# Designing a minibinder for a Domibacillus Mrr domain protein

The target is the restriction endonuclease type IV Mrr domain-containing protein from Domibacillus.

Target sequence: MPISLDRLKVPDEFVLTQEEVIEAVTDYFIKHGWTVQIEAASGGHDLVADKQEWNAYIKCKGSRGKRQQEGMVYDNTQLRGNTGDQIEKLIRAQGEAENPSLFIMANPGLDRMKWVVSKLETGLDKLDIIRMWIYPDRTIKWDIPAHLLRIARKLGIEKN

Starting minibinder: MSEEEVVARFESLADQIHEYYFRRRGISREEAYEIGKDIMEVEFGDVDSDEELRRLLDETLRRS

Here is the predicted structure of the unmutated complex.
């Protein structure tokens, strides 16, 4: 259930919709030489990017829904549910992918979301799931499993 | 969500992790179940019910 920013014990540092995250991710990947397609699947992949023989499957979430009133954000229960769903869908994509592929969860770089994800970092590294953190000024920060760093950099990921 | 649905969801998730990663990353079945448990706790847990959910997932892991 959505909650007013004023009712959080610690207000979010900023607010991004899913659409704003998708736009930032799309712009980043295009800038770095990927072809990007936006998928309108029900709860499925938000973006599929292609570069050379590699695919990137990117699941994007925001801190509020497009149809929510301004000043309303997802509550903690909804954030946790969205994060788990995002990861489950990436695991499904891993089972279905036929090309060399990267699997990326893209989220607003909020402390609330980072706290949730921090509980899963070791597992996410073992599952080859890359974390992409989006900020309002289009700054992007990455948490990339160590064994993927070389290929990610070769493909233009982790560049500013 | 009923207890049966939670168990089924957990087992499906853990089996997917294990099936994909066993040969590629050497993730054991037990490790896949531990990762799946952590994901389930994030997705479906909350402050008031985390203990009961954790107990259910632990019992399921033990049977695996």
């Amino acid at each position: 259930m959505p909650i007013s920013l004023d009712r959080l014990k610690v207000p979010d540092e900023f607010v991004l919709t899913q659409e704003e995250v998708i736009e930032a991710v799309t712009d980043y990947f295009i800038k770095h030489g990927w072809t990007v397609q936006i998928e309108a699947a029900s709860g499925g992949h938000d973006l599929v990017a292609d570069k050379q023989e590699w695919n990137a499957y990117i699941k994007c979430k925001g801190s509020r829904g497009k149809r929510q009133q301004e000043g309303m954000v997802y509550d903690n229960t909804q954030l946790r549910g969205n994060t788990g769903d995002q990861i489950e869908k990436l695991i499904r994509a891993q089972g279905e992918a036929e090309n060399p592929s990267l699997f990326i969860m893209a989220n607003p770089g909020l402390d609330r979301m980072k706290w949730v994800v921090s509980k899963l970092e070791t597992g996410l590294d073992k599952l080859d799931i890359i974390r992409m953190w989006i900020y309002p000024d289009r700054t992007i920060k990455w948490d990339i499993p160590a064994h993927l760093l070389r290929i990610a950099r070769k493909l233009g990921i982790e560049k500013n | 969500m009923s207890e049966e649905e939670v168990v089924a969801r957990f087992e499906s998730l853990a089996d997917q992790i294990h099936e994909y990663y066993f040969r590629r990353r050497g993730i054991s079945r037990e490790e896949a179940y531990e990762i799946g448990k952590d994901i389930m706790e994030v997705e479906f847990g909350d402050v008031d019910s985390d203990e009961e959910l954790r107990r259910l997932l632990d019992e399921t892991l033990r049977r695996s």

All structures and outcomes here are computed predictions, not measurements, and real binding may differ.

## Step 1: R9->H

The starting design is our first reference, the design to beat. Its R9, in helix 1, forms a salt bridge with target E88. Does R9->H improve binding?

Result: Yes, a large predicted improvement, and the variant becomes the reference. H9 hydrogen-bonds to E88 and rests against it, while binder E43 gains a hydrogen bond to the target's D85 backbone. A compact ring may fit here better than a long, charged chain.

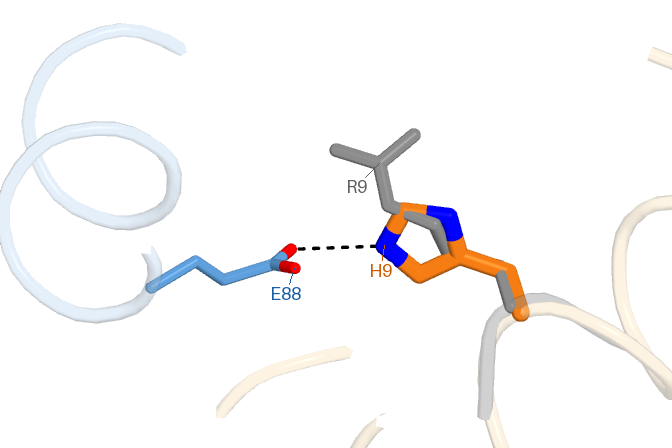
R9->H beside target E88, with the old side chain gray, the new one orange and the target blue. Here and below, any dashes link polar atoms that lie close in one sampled model; some don't hold up in repeat predictions, and the text doesn't count them.

## Step 2: Y21->N, I35->L, F44->E

Binder Y21, in helix 1, hydrogen-bonds to target Q94 and the L127 backbone. In helix 2, I35 lies against target G123, K126 and L127, and F44 grazes E88. Is binding enhanced by these edits?

Result: No, predicted binding is greatly diminished. No reliable bound arrangement emerges, so the loss cannot be traced to one edit.

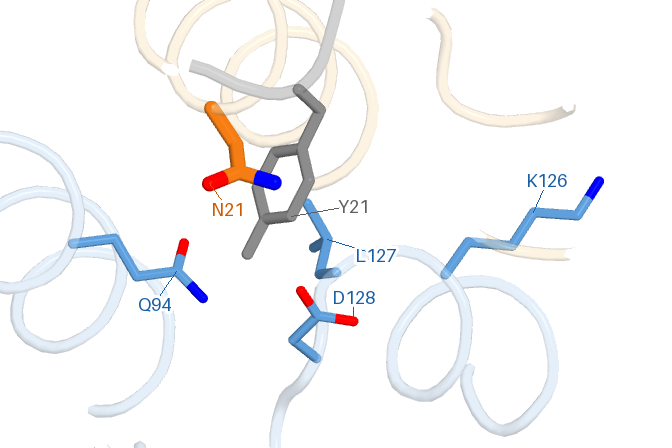
Y21->N with target Q94, K126, L127 and D128.

## Step 3: V42->F

Binder V42, in helix 2, nestles against target R80, K119 and L120, and its backbone hydrogen-bonds to R80. How does V42->F look for binding?

Result: Poor; modelled binding deteriorates sharply. F42 also reaches target T83 and V116, but the hydrogen bond to R80 disappears, as does binder E43's to D85. The bulky ring probably shifts helix 2.

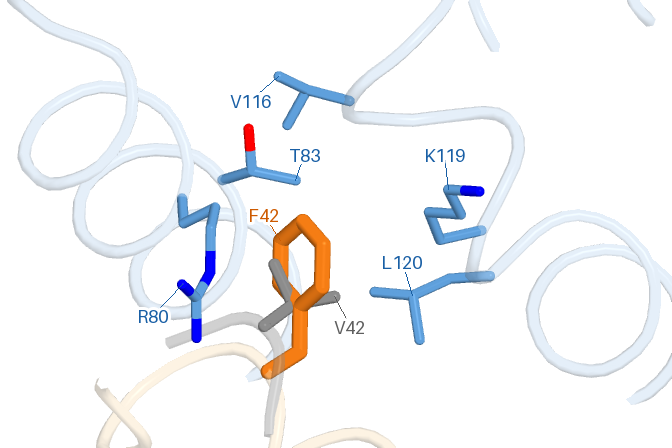
V42->F with target R80, T83, V116, K119 and L120.

## Step 4: I39->Y

Binder I39, in helix 2, makes a hydrophobic contact with target I87. Will I39->Y let the binder engage more strongly?

Result: No, it is expected to engage far less strongly, and its placement becomes uncertain. Tyrosine may be too large or too polar for this spot.

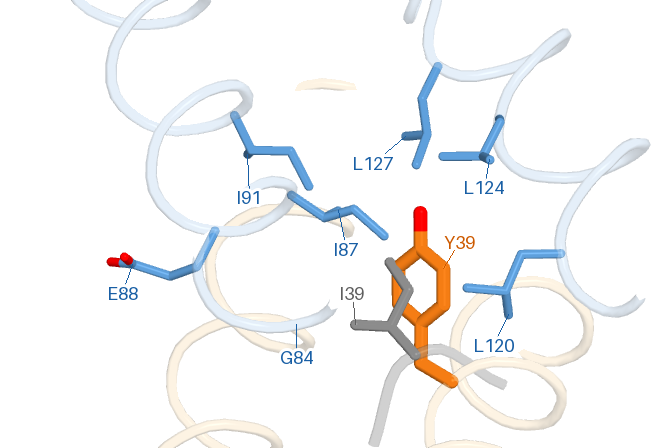
I39->Y with target residues including I87, I91 and L120.

## Step 5: Y21->H

Binder Y21 leans on target Q94 and L127 and hydrogen-bonds to both. Up, down, or flat: binding after Y21->H?

Result: Up in the prediction, and the edit joins the reference. H21 keeps the Q94 hydrogen bond and still touches L127, though without bonding to its backbone. A smaller polar ring seems sufficient, but the contacts do not explain the gain.

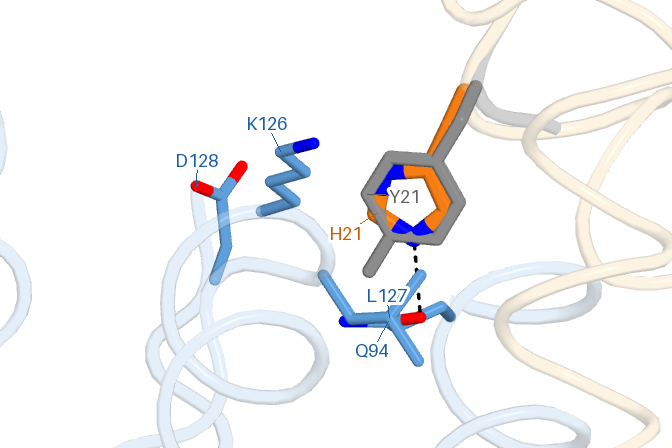
Y21->H with target Q94, K126, L127 and D128.

## Step 6: R25->Q, G45->Q, D50->F

Binder R25, in helix 1, pairs with target D128 and hydrogen-bonds to H147. In the loop after helix 2, G45's backbone and D50's charge both hold target R80. Do these edits improve binding?

Result: No, a predicted regression. Both glutamines make hydrogen bonds, and binder D46 picks up R80, but the salt bridges from positions 25 and 50 vanish. Those losses may outweigh the gains, though no edit is isolated.

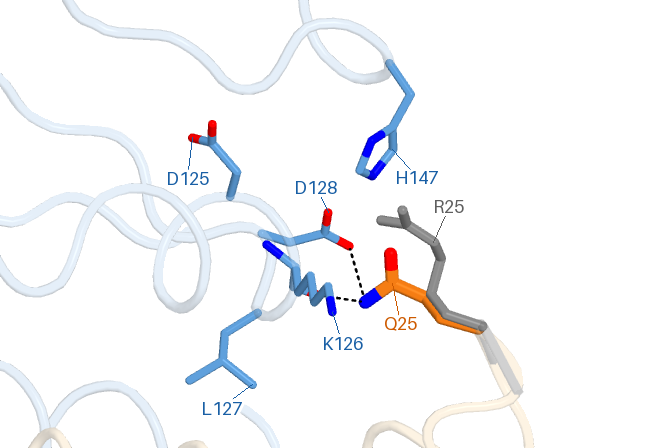
R25->Q with target residues including K126, D128 and H147.

## Step 7: E43->H

Binder E43, in helix 2, covers target G84 and hydrogen-bonds to the D85 backbone, with its negative charge near those of D85 and E88. Is binding enhanced by E43->H?

Result: No, computed binding is essentially unaltered, and the reference stays. H43 covers target G81 and G84 and hydrogen-bonds to E88 and the G81 backbone. These gains and the reduced repulsion may only offset the lost D85 bond.

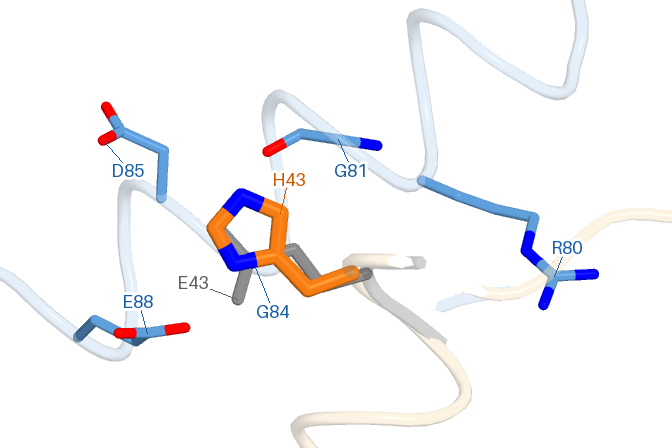
E43->H with target G81, G84, D85 and E88.

## Step 8: I27->M, E43->H, E51->P

Binder I27, in the loop after helix 1, touches target K126. E43 still sits by target G84, D85 and E88, while E51, in helix 3, has no lasting target contact. How does this combination look for binding?

Result: Promising: predicted binding improves, and all three edits enter the reference. M27 touches K126, H43 bonds to E88, and P51 stays off the target. Binder L13 now reaches target I91, H21 bonds to the L127 backbone, and D46's backbone bonds to R80. Since E43->H alone is neutral, the gain seems to need at least one of its companions.

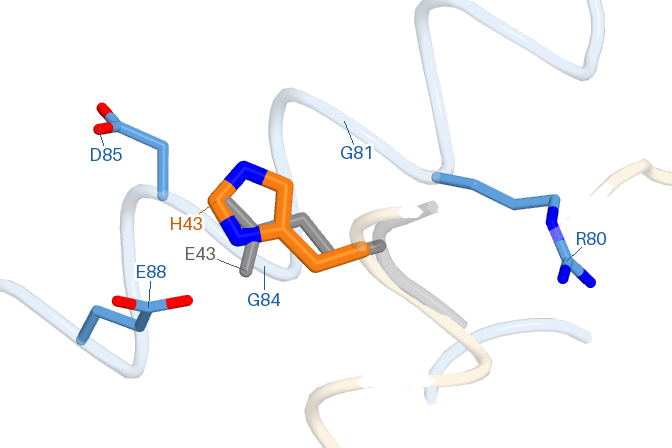
E43->H with target R80, G81, G84, D85 and E88.

## Step 9: H9->D

Binder H9 rests on target E88 and hydrogen-bonds to it. Will H9->D let the binder engage more strongly?

Result: No, far less strongly in the model. D9 makes no stable contact, and the binder also loses contacts with target R80, G81 and H147. Repulsion between aspartate and E88 is a likely cause.

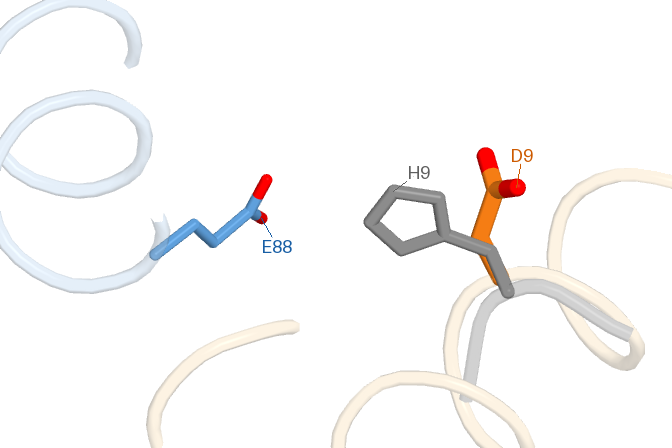
H9->D beside target E88.

## Step 10: I17->Q

Binder I17, in helix 1, sits against target I91 and L127. Up, down, or flat: binding after I17->Q?

Result: Down steeply in the prediction, with no dependable placement on the target. A polar amide probably suits these two hydrophobic neighbours poorly, since burying it costs hydrogen bonds to water.

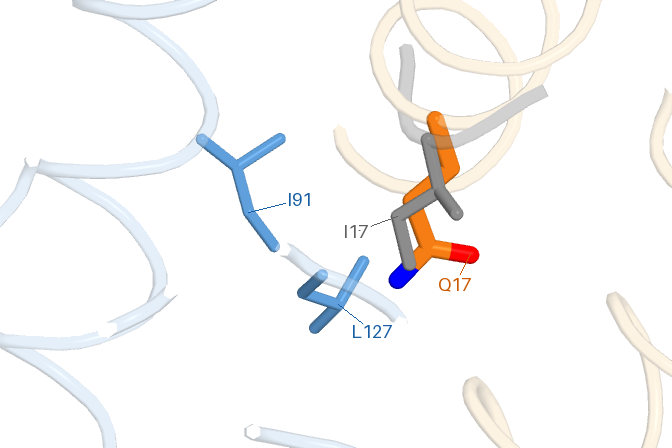
I17->Q with target I91 and L127.

## Step 11: H21->V

Binder H21 hydrogen-bonds to target Q94 and the L127 backbone, and lies against L127 and D128. Does H21->V improve binding?

Result: No, a large computed regression. V21 only brushes target Q94, K126 and L127, and binder L13 loses target I91. Valine's short side chain cannot hydrogen-bond, which likely removes an anchor.

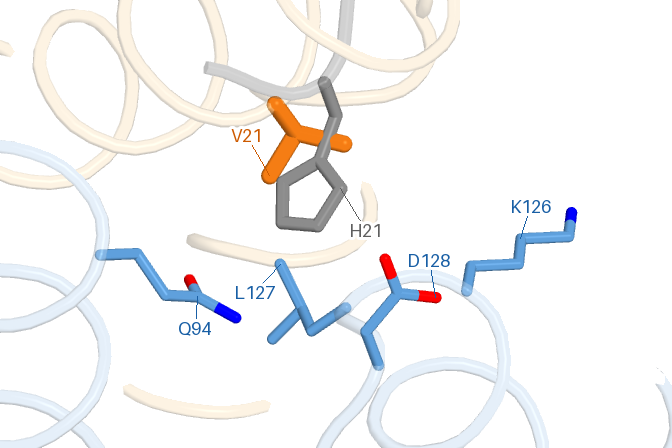
H21->V with target Q94, K126, L127 and D128.

## Step 12: V47->Q

Binder V47, in the loop after helix 2, touches target N76 and T77. Is binding enhanced by V47->Q?

Result: No, predicted binding is essentially unaltered, so V47 stays. Q47 gives up both contacts and only skims target R80, suggesting that they contribute little.

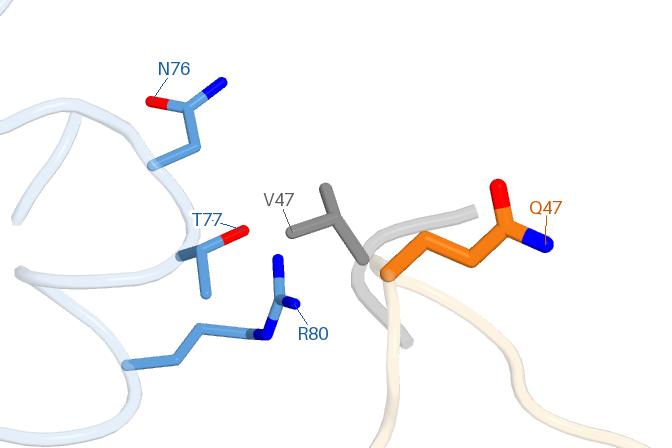
V47->Q with target N76, T77 and R80.

## Step 13: L13->N, Q16->E, E41->K

In binder helix 1, L13 presses on target E88 and I91, and Q16 grazes I91 and R92. In helix 2, E41's backbone bonds to target R80. How do these edits look for binding?

Result: Poor; expected binding deteriorates badly, and no convincing complex emerges. Losing leucine's hydrophobic contact is plausible as a cause, but the edits cannot be separated.

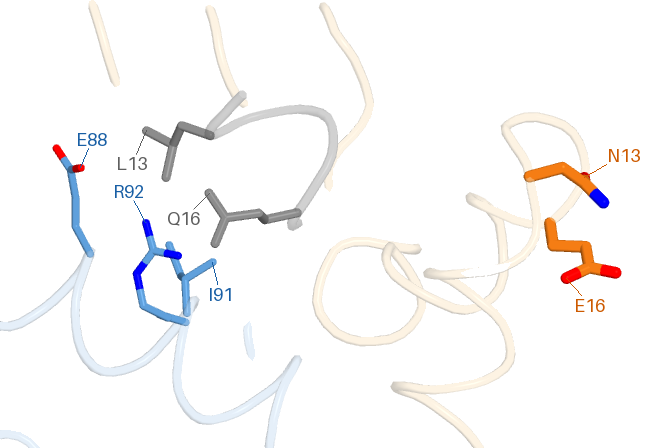
L13->N and Q16->E, laid onto the reference's pose, with target E88, I91 and R92.

## Step 14: L13->R

Now only binder L13, which contacts target E88 and I91, changes. Will L13->R let the binder engage more strongly?

Result: No, predicted engagement is far weaker, with no trustworthy bound position. Arginine could in principle pair with E88, but the site beside I91 apparently needs a nonpolar side chain.

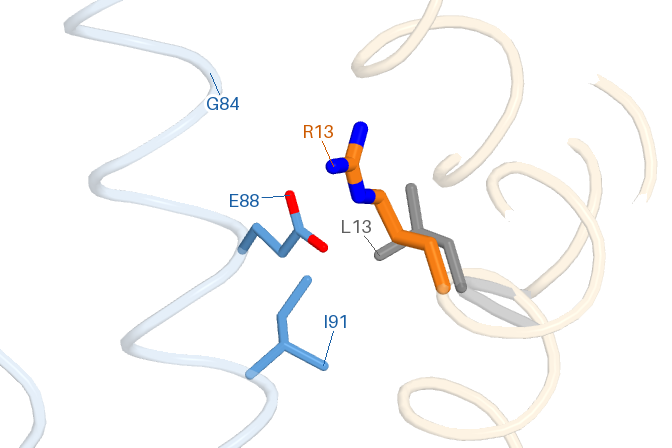
L13->R with target G84, E88 and I91.

## Step 15: V47->I

Binder loop residue V47 rests on target N76 and T77. Up, down, or flat: binding after V47->I?

Result: Flat in the model, and the reference stands. I47 keeps N76 and trades T77 for target R80. As with glutamine, the position seems tolerant.

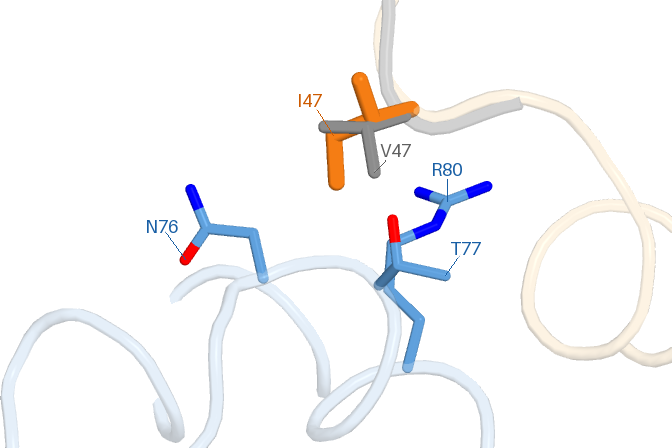
V47->I with target N76, T77 and R80.

## Step 16: I35->L

Binder I35, in helix 2, fits against target G123, K126 and L127. Does I35->L alone improve binding?

Result: No, a predicted regression. L35 keeps G123 and L127 but loses K126, and binder M27 and E31 also stop packing against that lysine. Leucine matches isoleucine in size, so the branching pattern probably matters.

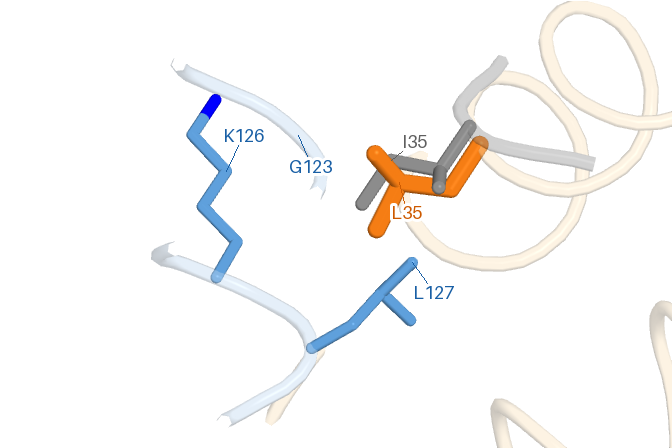
I35->L with target G123, K126 and L127.

## Step 17: D46->A

Binder loop residue D46 hydrogen-bonds through its backbone to target R80. Is binding enhanced by D46->A?

Result: No, computed binding is diminished, and A46 has no persistent target contact. Alanine offers the same backbone atoms, so aspartate may help by shaping the loop or attracting the positive R80.

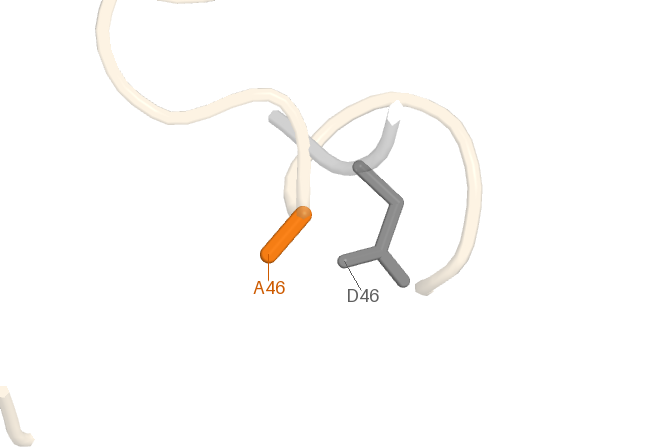
D46->A, with no target residue close enough to draw.

## Step 18: H9->K, E41->Y, G45->V

Binder H9 touches and hydrogen-bonds to target E88. Binder E41's backbone bonds to target R80, which loop residue G45 just brushes. How does this combination look for binding?

Result: Poor; modelled binding deteriorates. K9 forms a salt bridge with E88, while Y41 and V45 have no firm target contact. This echoes the preference for histidine over arginine in step 1, but any of the edits could be responsible.

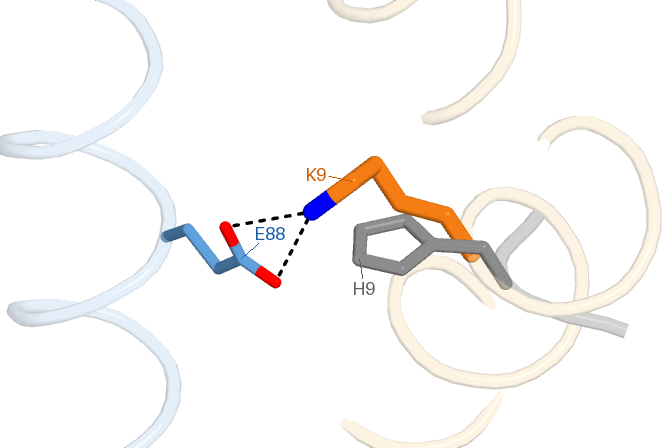
H9->K beside target E88.

## Step 19: Q16->F, I39->H, V47->R

Binder Q16 grazes target I91 and R92, I39 meets target I87, and V47 touches target N76 and T77. Will these edits let the binder engage more strongly?

Result: No, far less strongly by prediction. F16 lies against target I91, R92 and G95, and H39 adds a hydrogen bond to E88, but R47 only skims R80 and binder H21 loses its bond to L127. A polar ring at position 39 may be costly, as in step 4, though it is not isolated here.

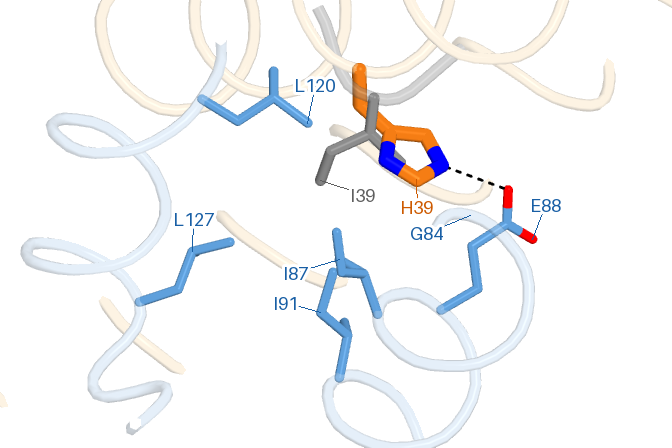
I39->H with target residues including G84, I87 and E88.

## The final design and what the target wants

The best design is the reference from step 8. It carries R9->H, Y21->H, I27->M, E43->H and E51->P, and is predicted to bind far better than the start, with a confidently modelled interface.

Final sequence: MSEEEVVAHFESLADQIHEYHFRRRGMSREEAYEIGKDIMEVHFGDVDSDPELRRLLDETLRRS

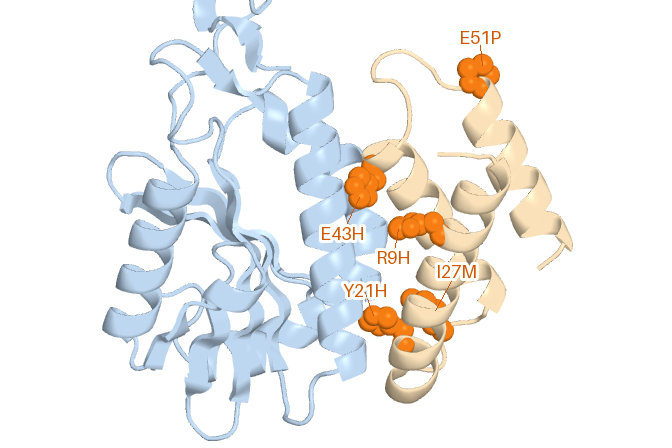
The final complex, with the target pale blue, the binder pale orange and side chains that differ from the start as orange spheres.

The predictions favor a closely fitted aliphatic core: binder L13, I17, I35, I39 and V42 against target I87, I91, L120 and L127. Around it they favor histidine at binder positions 9 and 21, hydrogen-bonding to target E88 and Q94, and aspartate at 46 near target R80. Binder M27, H43 and P51 are supported only as a group, and R25's salt bridge to target D128 looks worth keeping, though it is never tested alone. Position 47 accepts valine, isoleucine or glutamine.

The predictions disfavor polar or charged side chains at binder positions 13 and 17, aromatic rings at 39 and 42, an acid at 9, valine at 21 and even leucine at 35. On this surface, fit appears to matter more than extra contacts.